Biochemist: A glutamine on one of the target's helices sits amid hydrogen-bonding and aromatic side chains from an antibody Fv. The target is an EthD domain-containing protein from Leotiomycetes.

Target: MAPPGLLWVNSKITSPQVSKDSFNKWYNQVHIPDIFASQGIESACRYKSTNPSADHPYLALYHIKDLDFLISAEFQAIPRTSTDYFPGPTHLCFDYAHFTSRIYEHIDTYEPDPVVSAAQRILISLL

Starting Fv: VH: QVQLVESGGGVVQPGGSLRLSCAASGFTFSYNNMHWVRQVPGKGLEWVAIIFNDEDFKYYADSVQGRFTISRDNSKKTLFLRMNSLRAEDTAVYYCAKFDEELLALKYWGQGTLVTVSS VL: DIQMTQSPSTLSASVGDRVTITCRASQGVKNILAWYQQKPGKAPKLLIYKASNLASGVPSRFSGSGSGTEFTLTITSLQPEDFATYYCQQSYRPHTFGQGTKVEIK

Folding the sequences together gives this model.
Amino acid sequence: MAPPGLLWVNSKITSPQVSKDSFNKWYNQVHIPDIFASQGIESACRYKSTNPSADHPYLALYHIKDLDFLISAEFQAIPRTSTDYFPGPTHLCFDYAHFTSRIYEHIDTYEPDPVVSAAQRILISLL
Amino acid sequence: QVQLVESGGGVVQPGGSLRLSCAASGFTFSYNNMHWVRQVPGKGLEWVAIIFNDEDFKYYADSVQGRFTISRDNSKKTLFLRMNSLRAEDTAVYYCAKFDEELLALKYWGQGTLVTVSS
Amino acid sequence: DIQMTQSPSTLSASVGDRVTITCRASQGVKNILAWYQQKPGKAPKLLIYKASNLASGVPSRFSGSGSGTEFTLTITSLQPEDFATYYCQQSYRPHTFGQGTKVEIK
Repeated sequence: MAPPGLLWVNSKITSPQVSKDSFNKWYNQVHIPDIFASQGIESACRYKSTNPSADHPYLALYHIKDLDFLISAEFQAIPRTSTDYFPGPTHLCFDYAHFTSRIYEHIDTYEPDPVVSAAQRILISLL
Repeated sequence: QVQLVESGGGVVQPGGSLRLSCAASGFTFSYNNMHWVRQVPGKGLEWVAIIFNDEDFKYYADSVQGRFTISRDNSKKTLFLRMNSLRAEDTAVYYCAKFDEELLALKYWGQGTLVTVSS
Repeated sequence: DIQMTQSPSTLSASVGDRVTITCRASQGVKNILAWYQQKPGKAPKLLIYKASNLASGVPSRFSGSGSGTEFTLTITSLQPEDFATYYCQQSYRPHTFGQGTKVEIK
């Protein structure tokens, strides 16, 4: 089993045919759920740059249990088309947005003020 | 009709370098992930590397990590494998292959190109 | 890596025979398992995908079954063109092939 890690994806809209609202709705309501359906990720977070001049203003971070998932058939098969959100003829997100990815292996976690309460940890241990 | 044609194989000495090419046609190359798979003559198949349609998203088998570089030129519909620090065990027929997302399998393969590493 | 072990390594058979090849994974791979046929000097040809589905243009005498760690490829009536080497491949994590099974004329 490969180590856990992080998939870092920056994106930008490259066509006026896709609005910011439509792109983010697709991402949040279609794309991320499709990625979760593969069962290969632990969590996903989306961010927008605070710099209005940023070249790739959107960021998605995915925590991956097993980095070998990222080269699996299931990851490769995650849908990249949507007839509801991307115009034809291909309906392909890559025709209307540009994505760049980085992959990082987990080294360590630092949490000086953990968010999980002691009571929740005790309850989990008693199950 | 999907076609994949490898080239650039040949004979090199140990420690040498070689660059393989795979010309693709019959599909939208820039939408598709591409693989290299190799086969030692008379032996089995070994997966070597993948590059995603995102040219920066690449992965390698442990046996070639740090020595081989997969790359692509989407405008020329061409896949590449640069092989450095070649060893005798790298002697094989090298295939490029196209993954099929519905079948979850490598459906299309080229004819292969032979790399021989010998002193 | 997930190791894929095929058996037998070599199989002698006659035209018309029923042939069964097995493939075992060292870890579960769901149904994300393919079978390929390879003839000398040729690239592998996809026969079966997702453990049990026939690829387009593959004769119905080929069938696949199994899930998890144990898989079989069956040829119900061996034909002359079926003498070849067969490989299983998992693509669950990441991509590994079995060592192959050579089917030879008896």

Structural biologist: That is Gln76, numbering sequentially along each chain. Residues belong to the target unless labelled heavy-chain or light-chain. Every structure and outcome here is predicted, so real binding may differ.

Biochemist: Say we engineer in heavy-chain I50V and F99H. Gain, loss or no real change?

Structural biologist: A predicted loss. In CDR-H2, the shorter valine keeps Ile71 but no longer reaches Gln76. In CDR-H3, histidine meets Ala73 and Gln76 as phenylalanine does, but is more polar. Either could weaken the packing.

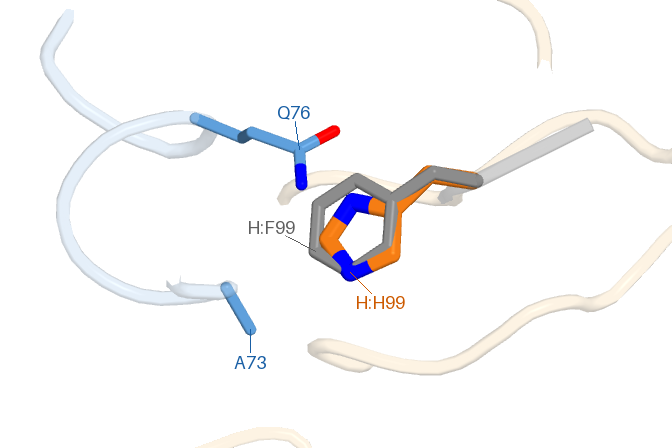
Heavy-chain F99H beside Ala73 and Gln76, with the old side chain gray, the new one orange and target residues blue. Dashes in these pictures mark polar contacts in a single prediction; a bond that most other predictions lack is treated as absent in the text.

Biochemist: Is the interaction likely to be reinforced by heavy-chain F57M with light-chain R93Q?

Structural biologist: No, likely undermined severely. In CDR-H2, methionine retains Leu7, Phe75 and Ile103, trading Leu70 for Ser101. In CDR-L3, neutral glutamine hydrogen-bonds to Asp66, but gives up arginine's salt bridges to Asp66 and Glu74 and its Phe69 contact. I suspect the lost charge.

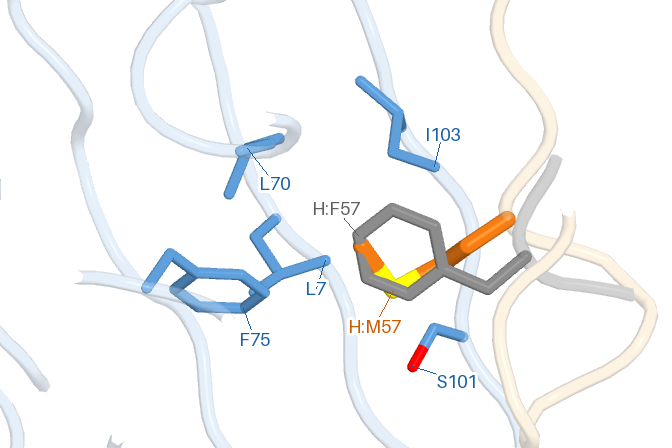
Heavy-chain F57M with Leu7, Leu70, Phe75, Ser101 and Ile103.

Biochemist: Do heavy-chain F52N and Y59H make a better or worse binder?

Structural biologist: A worse one, by prediction. Both lie in CDR-H2. Histidine preserves the Ile71 contact, but asparagine cannot replace the ring lying against Phe75 and Gln76. Heavy-chain Phe57 also leaves Leu7 and Phe75, and heavy-chain Asn33 loses its hydrogen bond to Gln76.

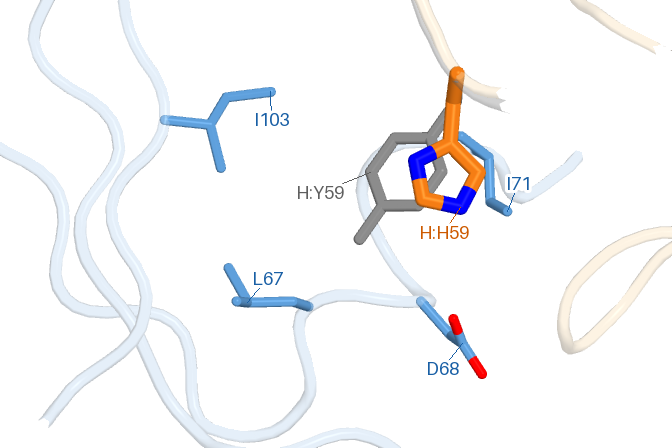
Heavy-chain Y59H near Asp68, Ile71 and Ile103.

Biochemist: Is heavy-chain F52A with light-chain I32L harmful or helpful?

Structural biologist: Harmful, the prediction suggests. Leucine in CDR-L1 touches Glu74 just as isoleucine does, while alanine abandons Phe75 and Gln76. Heavy-chain Phe57 again loses Leu7, so heavy-chain Phe52 may both cover the target and brace its neighbour.

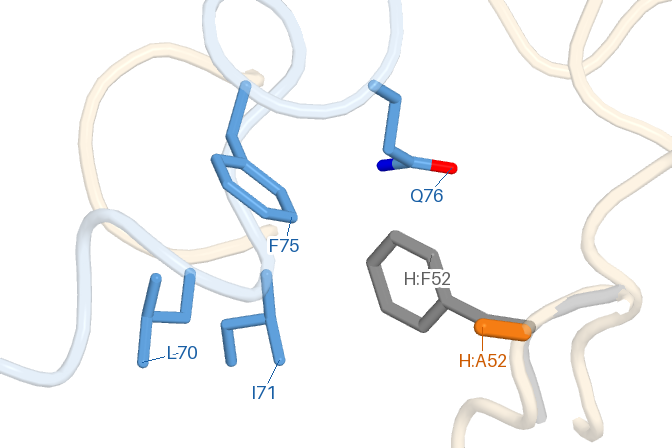
Heavy-chain F52A near Phe75 and Gln76.

Biochemist: Suppose light-chain K30Y and R93K are introduced. What happens to binding?

Structural biologist: It probably weakens sharply. The original CDR-L1 lysine pairs with Glu74, and the arginine with Asp66 and Glu74. This variant cannot be placed reliably on the target, so its contacts are unknown. Perhaps one remaining lysine cannot satisfy that acidic patch.

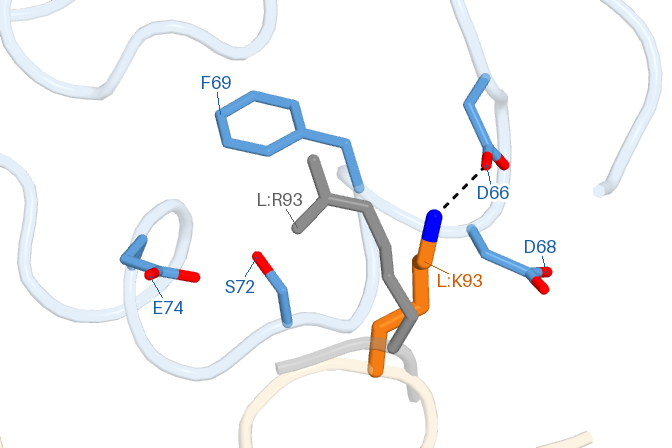
Light-chain R93K near Asp66, Asp68 and Glu74.

Biochemist: Gain, loss or no change from heavy-chain S30R and E101A?

Structural biologist: A computed gain, and this becomes the working design. In CDR-H1, serine has no stable partner, whereas the long, positive arginine forms a salt bridge with Asp95. In CDR-H3, alanine keeps glutamate's contact with Ala77 while removing a negative charge. Either may contribute.

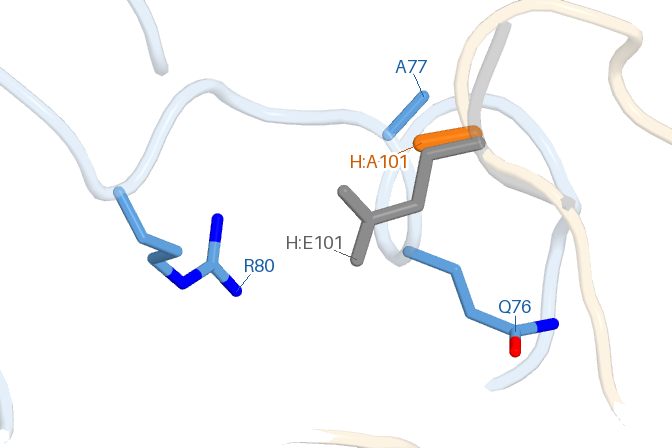
Heavy-chain E101A with Gln76, Ala77 and Arg80.

Biochemist: Say we put in heavy-chain A101E and light-chain H95G. Does binding shift?

Structural biologist: No real change is predicted. The restored glutamate still meets Ala77. Glycine in CDR-L3 loses histidine's hydrogen bond to the Ile71 backbone, and light-chain Arg93 parts from Glu74. This hints that heavy-chain Arg30 matters more to the preceding gain than the alanine does.

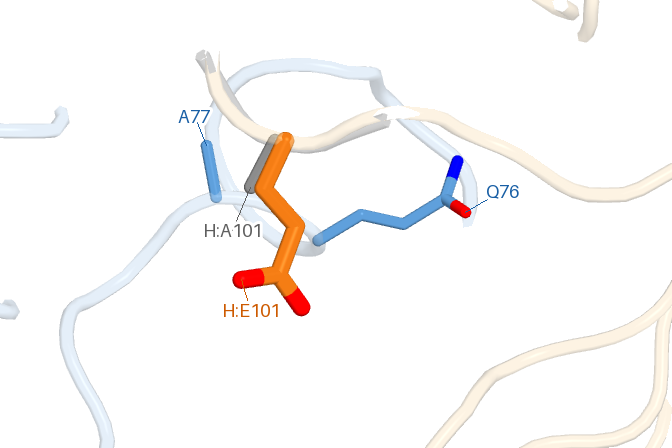
Heavy-chain A101E beside Gln76 and Ala77.

Biochemist: Is light-chain P94R likely to reinforce the interaction?

Structural biologist: Yes, likely reinforced, and we carry it forward. This CDR-L3 arginine keeps proline's contacts with Asp68 and Ile71, adding a salt bridge to Asp68 and a backbone hydrogen bond with Ile71. Unlike proline, it has a backbone NH to offer. Light-chain His95 also hydrogen-bonds to Gln76, though light-chain Asp1 now sits near the like-charged Asp68.

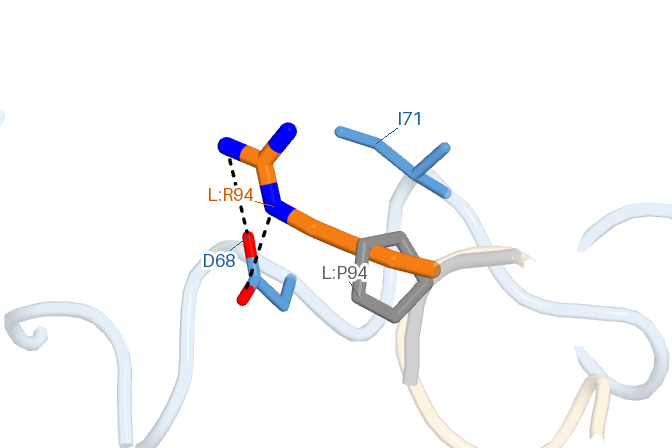
Light-chain P94R with Asp68 and Ile71.

Biochemist: Better or worse with heavy-chain L104F and light-chain R94L?

Structural biologist: Neither; predicted binding stays comparable. The larger CDR-H3 ring extends from Ala73 to Glu74 and Ala77. Leucine loses the Asp68 salt bridge but keeps the packing and backbone bond. Either that bridge is dispensable or the ring compensates.

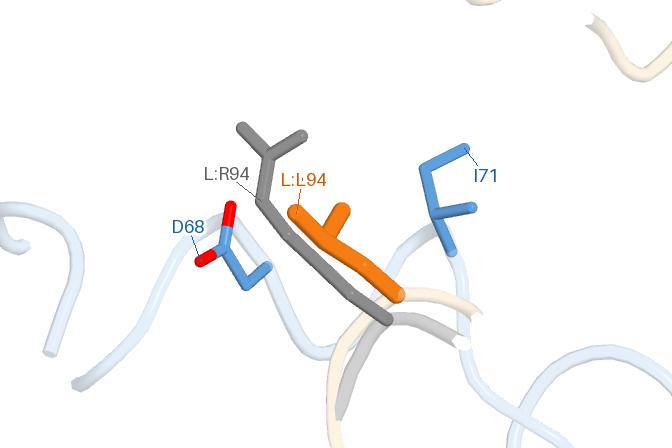
Light-chain R94L with Asp68 and Ile71.

Biochemist: Is heavy-chain F99P with light-chain Y92T harmful or helpful?

Structural biologist: Harmful, apparently, in the prediction. Proline loses Ala73 and only grazes Gln76, and may distort CDR-H3. In CDR-L3, tyrosine brushes Ser72 and Glu74, threonine only Ser72. Light-chain Arg93 also loses Phe69 and its Glu74 bridge.

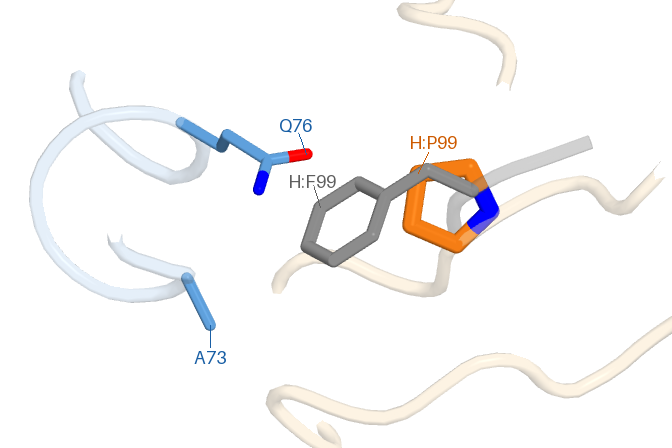
Heavy-chain F99P beside Ala73 and Gln76.

Biochemist: Suppose we introduce heavy-chain F57Y and A101W. What then?

Structural biologist: Binding is expected to fall steeply. Tyrosine keeps Phe75 and Ser101 but loses Leu7, while tryptophan, like alanine, contacts only Ala77. A hydroxyl in nonpolar surroundings or an oversized ring might be responsible, but the contacts hardly explain so large a drop.

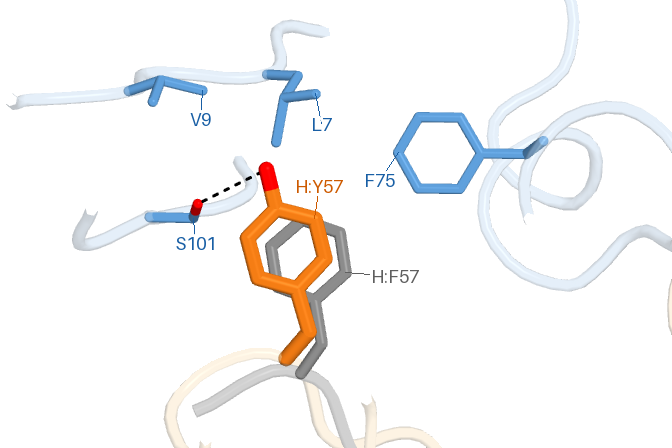
Heavy-chain F57Y with Leu7, Val9, Phe75 and Ser101.

Biochemist: Gain, loss or no change from heavy-chain Y59W and light-chain Y92G?

Structural biologist: A modelled loss. Tryptophan covers Leu70, Ile71 and Ile103, as tyrosine does in the working design. Glycine may loosen CDR-L3: light-chain Arg93 loses its Glu74 bridge, and light-chain Arg94 its backbone bond to Ile71.

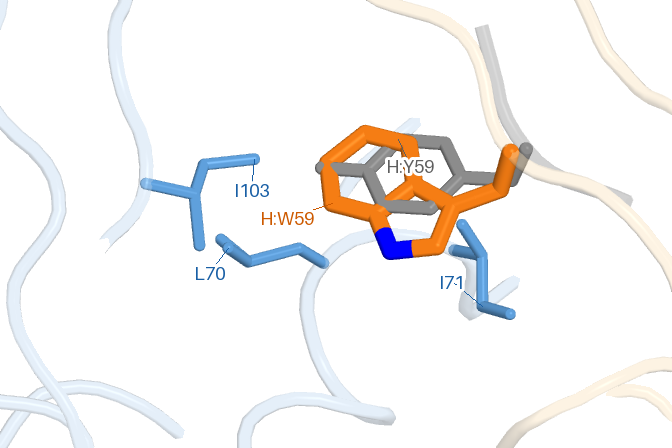
Heavy-chain Y59W with Leu70, Ile71 and Ile103.

Biochemist: Say we engineer in heavy-chain F99L and light-chain Y92K. Any difference?

Structural biologist: Little, by prediction. Leucine preserves the Ala73 and Gln76 contacts, so a sizeable nonpolar side chain may suffice there. Light-chain Arg93 and Arg94 lose the same bonds as in the previous variant, but lysine makes its own salt bridge to Glu74, possibly compensating.

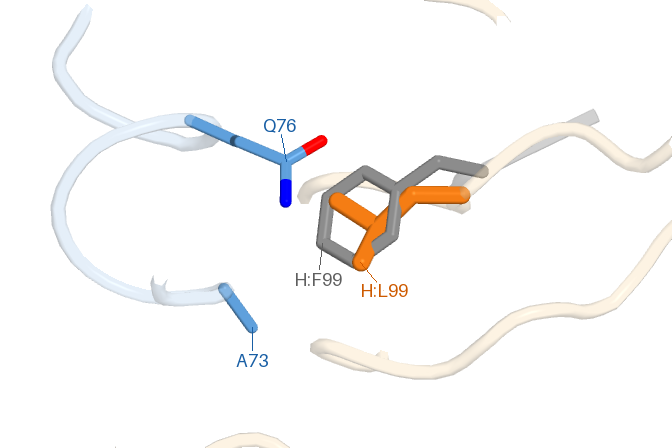
Heavy-chain F99L beside Ala73 and Gln76.

Biochemist: Are heavy-chain R30Y and F57N likely to reinforce the interaction?

Structural biologist: No, they likely leave it as is. Tyrosine swaps the Asp95 salt bridge for a hydrogen bond and rests against Leu92. Asparagine loses Leu7 and merely skims Phe75, Ser101 and Ile103. The substitutions may offset each other, but heavy-chain Phe57 seems replaceable.

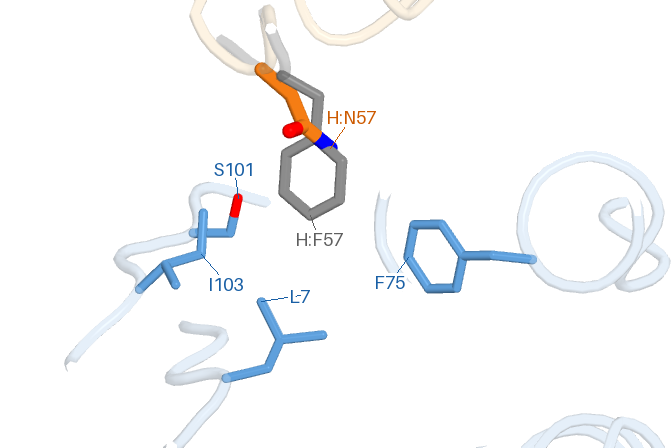
Heavy-chain F57N with Leu7, Phe75, Ser101 and Ile103.

Biochemist: Do heavy-chain R30K and D56H give a better or worse binder?

Structural biologist: A comparable one, as modelled. Lysine maintains the Asp95 salt bridge. In CDR-H2, aspartate scarcely reaches Thr100 and histidine scarcely reaches Phe99, suggesting a peripheral position.

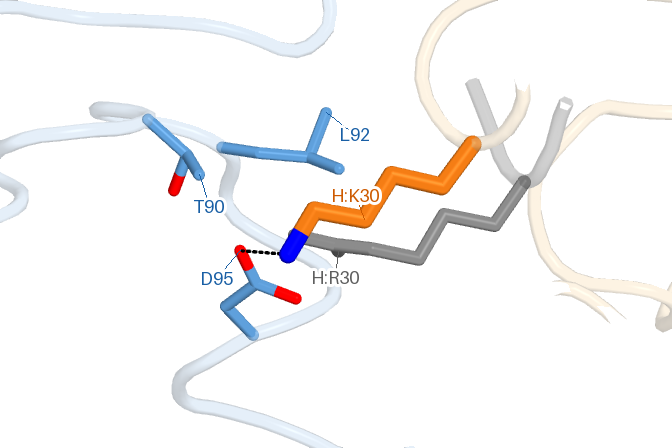
Heavy-chain R30K with Thr90, Leu92 and Asp95.

Biochemist: Are heavy-chain Y31A and D54N harmful or helpful?

Structural biologist: Predicted to be helpful, so both are kept. In CDR-H1, alanine gives up Thr90 but retains Leu92. In CDR-H2, aspartate only brushes Phe99 and Ser101, whereas asparagine settles against Phe94. A neutral amide may suit that aromatic surface better, though neither substitution is tested alone.

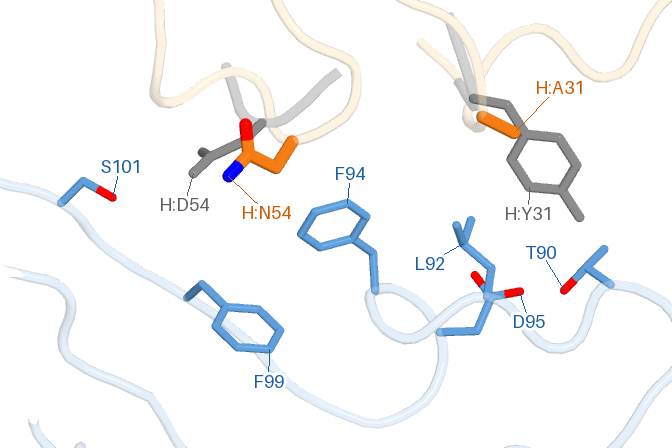
Heavy-chain Y31A and D54N with Thr90, Leu92, Phe94, Asp95, Phe99 and Ser101.

Biochemist: Which design comes out best overall?

Structural biologist: That last variant, with heavy-chain S30R, Y31A, D54N and E101A and light-chain P94R. Its interface is confidently modelled, and its predicted binding is far better than the starting design's.

Final Fv: VH: QVQLVESGGGVVQPGGSLRLSCAASGFTFRANNMHWVRQVPGKGLEWVAIIFNNEDFKYYADSVQGRFTISRDNSKKTLFLRMNSLRAEDTAVYYCAKFDAELLALKYWGQGTLVTVSS VL: DIQMTQSPSTLSASVGDRVTITCRASQGVKNILAWYQQKPGKAPKLLIYKASNLASGVPSRFSGSGSGTEFTLTITSLQPEDFATYYCQQSYRRHTFGQGTKVEIK

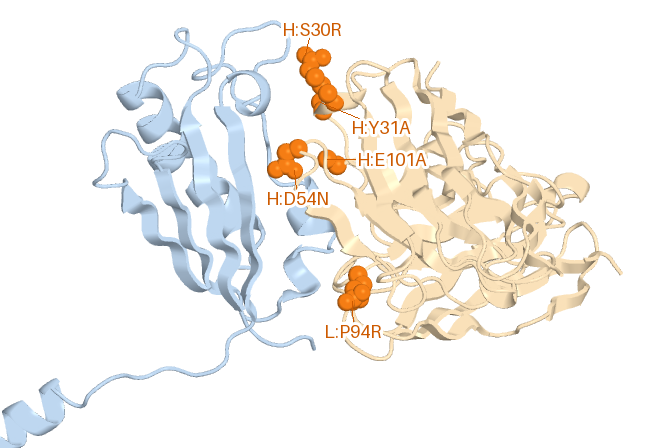
The final complex, with the target pale blue, the binder pale orange and side chains that differ from the start as orange spheres.

Biochemist: So what does this target want from a binder?

Structural biologist: The predictions favor positive charge facing Asp66, Asp68 and Glu74, supplied by light-chain Lys30, Arg93 and Arg94, with the last also offering a backbone bond to Ile71. Around Gln76, they favor hydrogen bonds from heavy-chain Asn33 and His35, enclosed by heavy-chain Ile50, Phe52 and a sizeable nonpolar residue at heavy-chain 99. Heavy-chain Tyr59 covers the hydrophobic Leu70, Ile71 and Ile103. Near Asp95 and Phe94, they favor a long hydrogen-bond donor at heavy-chain 30, and a small residue at heavy-chain 31 together with a neutral amide at heavy-chain 54.

They argue against replacing light-chain Arg93, removing the ring at heavy-chain 52, shrinking light-chain 92, putting histidine or proline at heavy-chain 99, or combining heavy-chain Tyr57 with Trp101. Those warnings all come from paired substitutions, so individual blame remains an inference.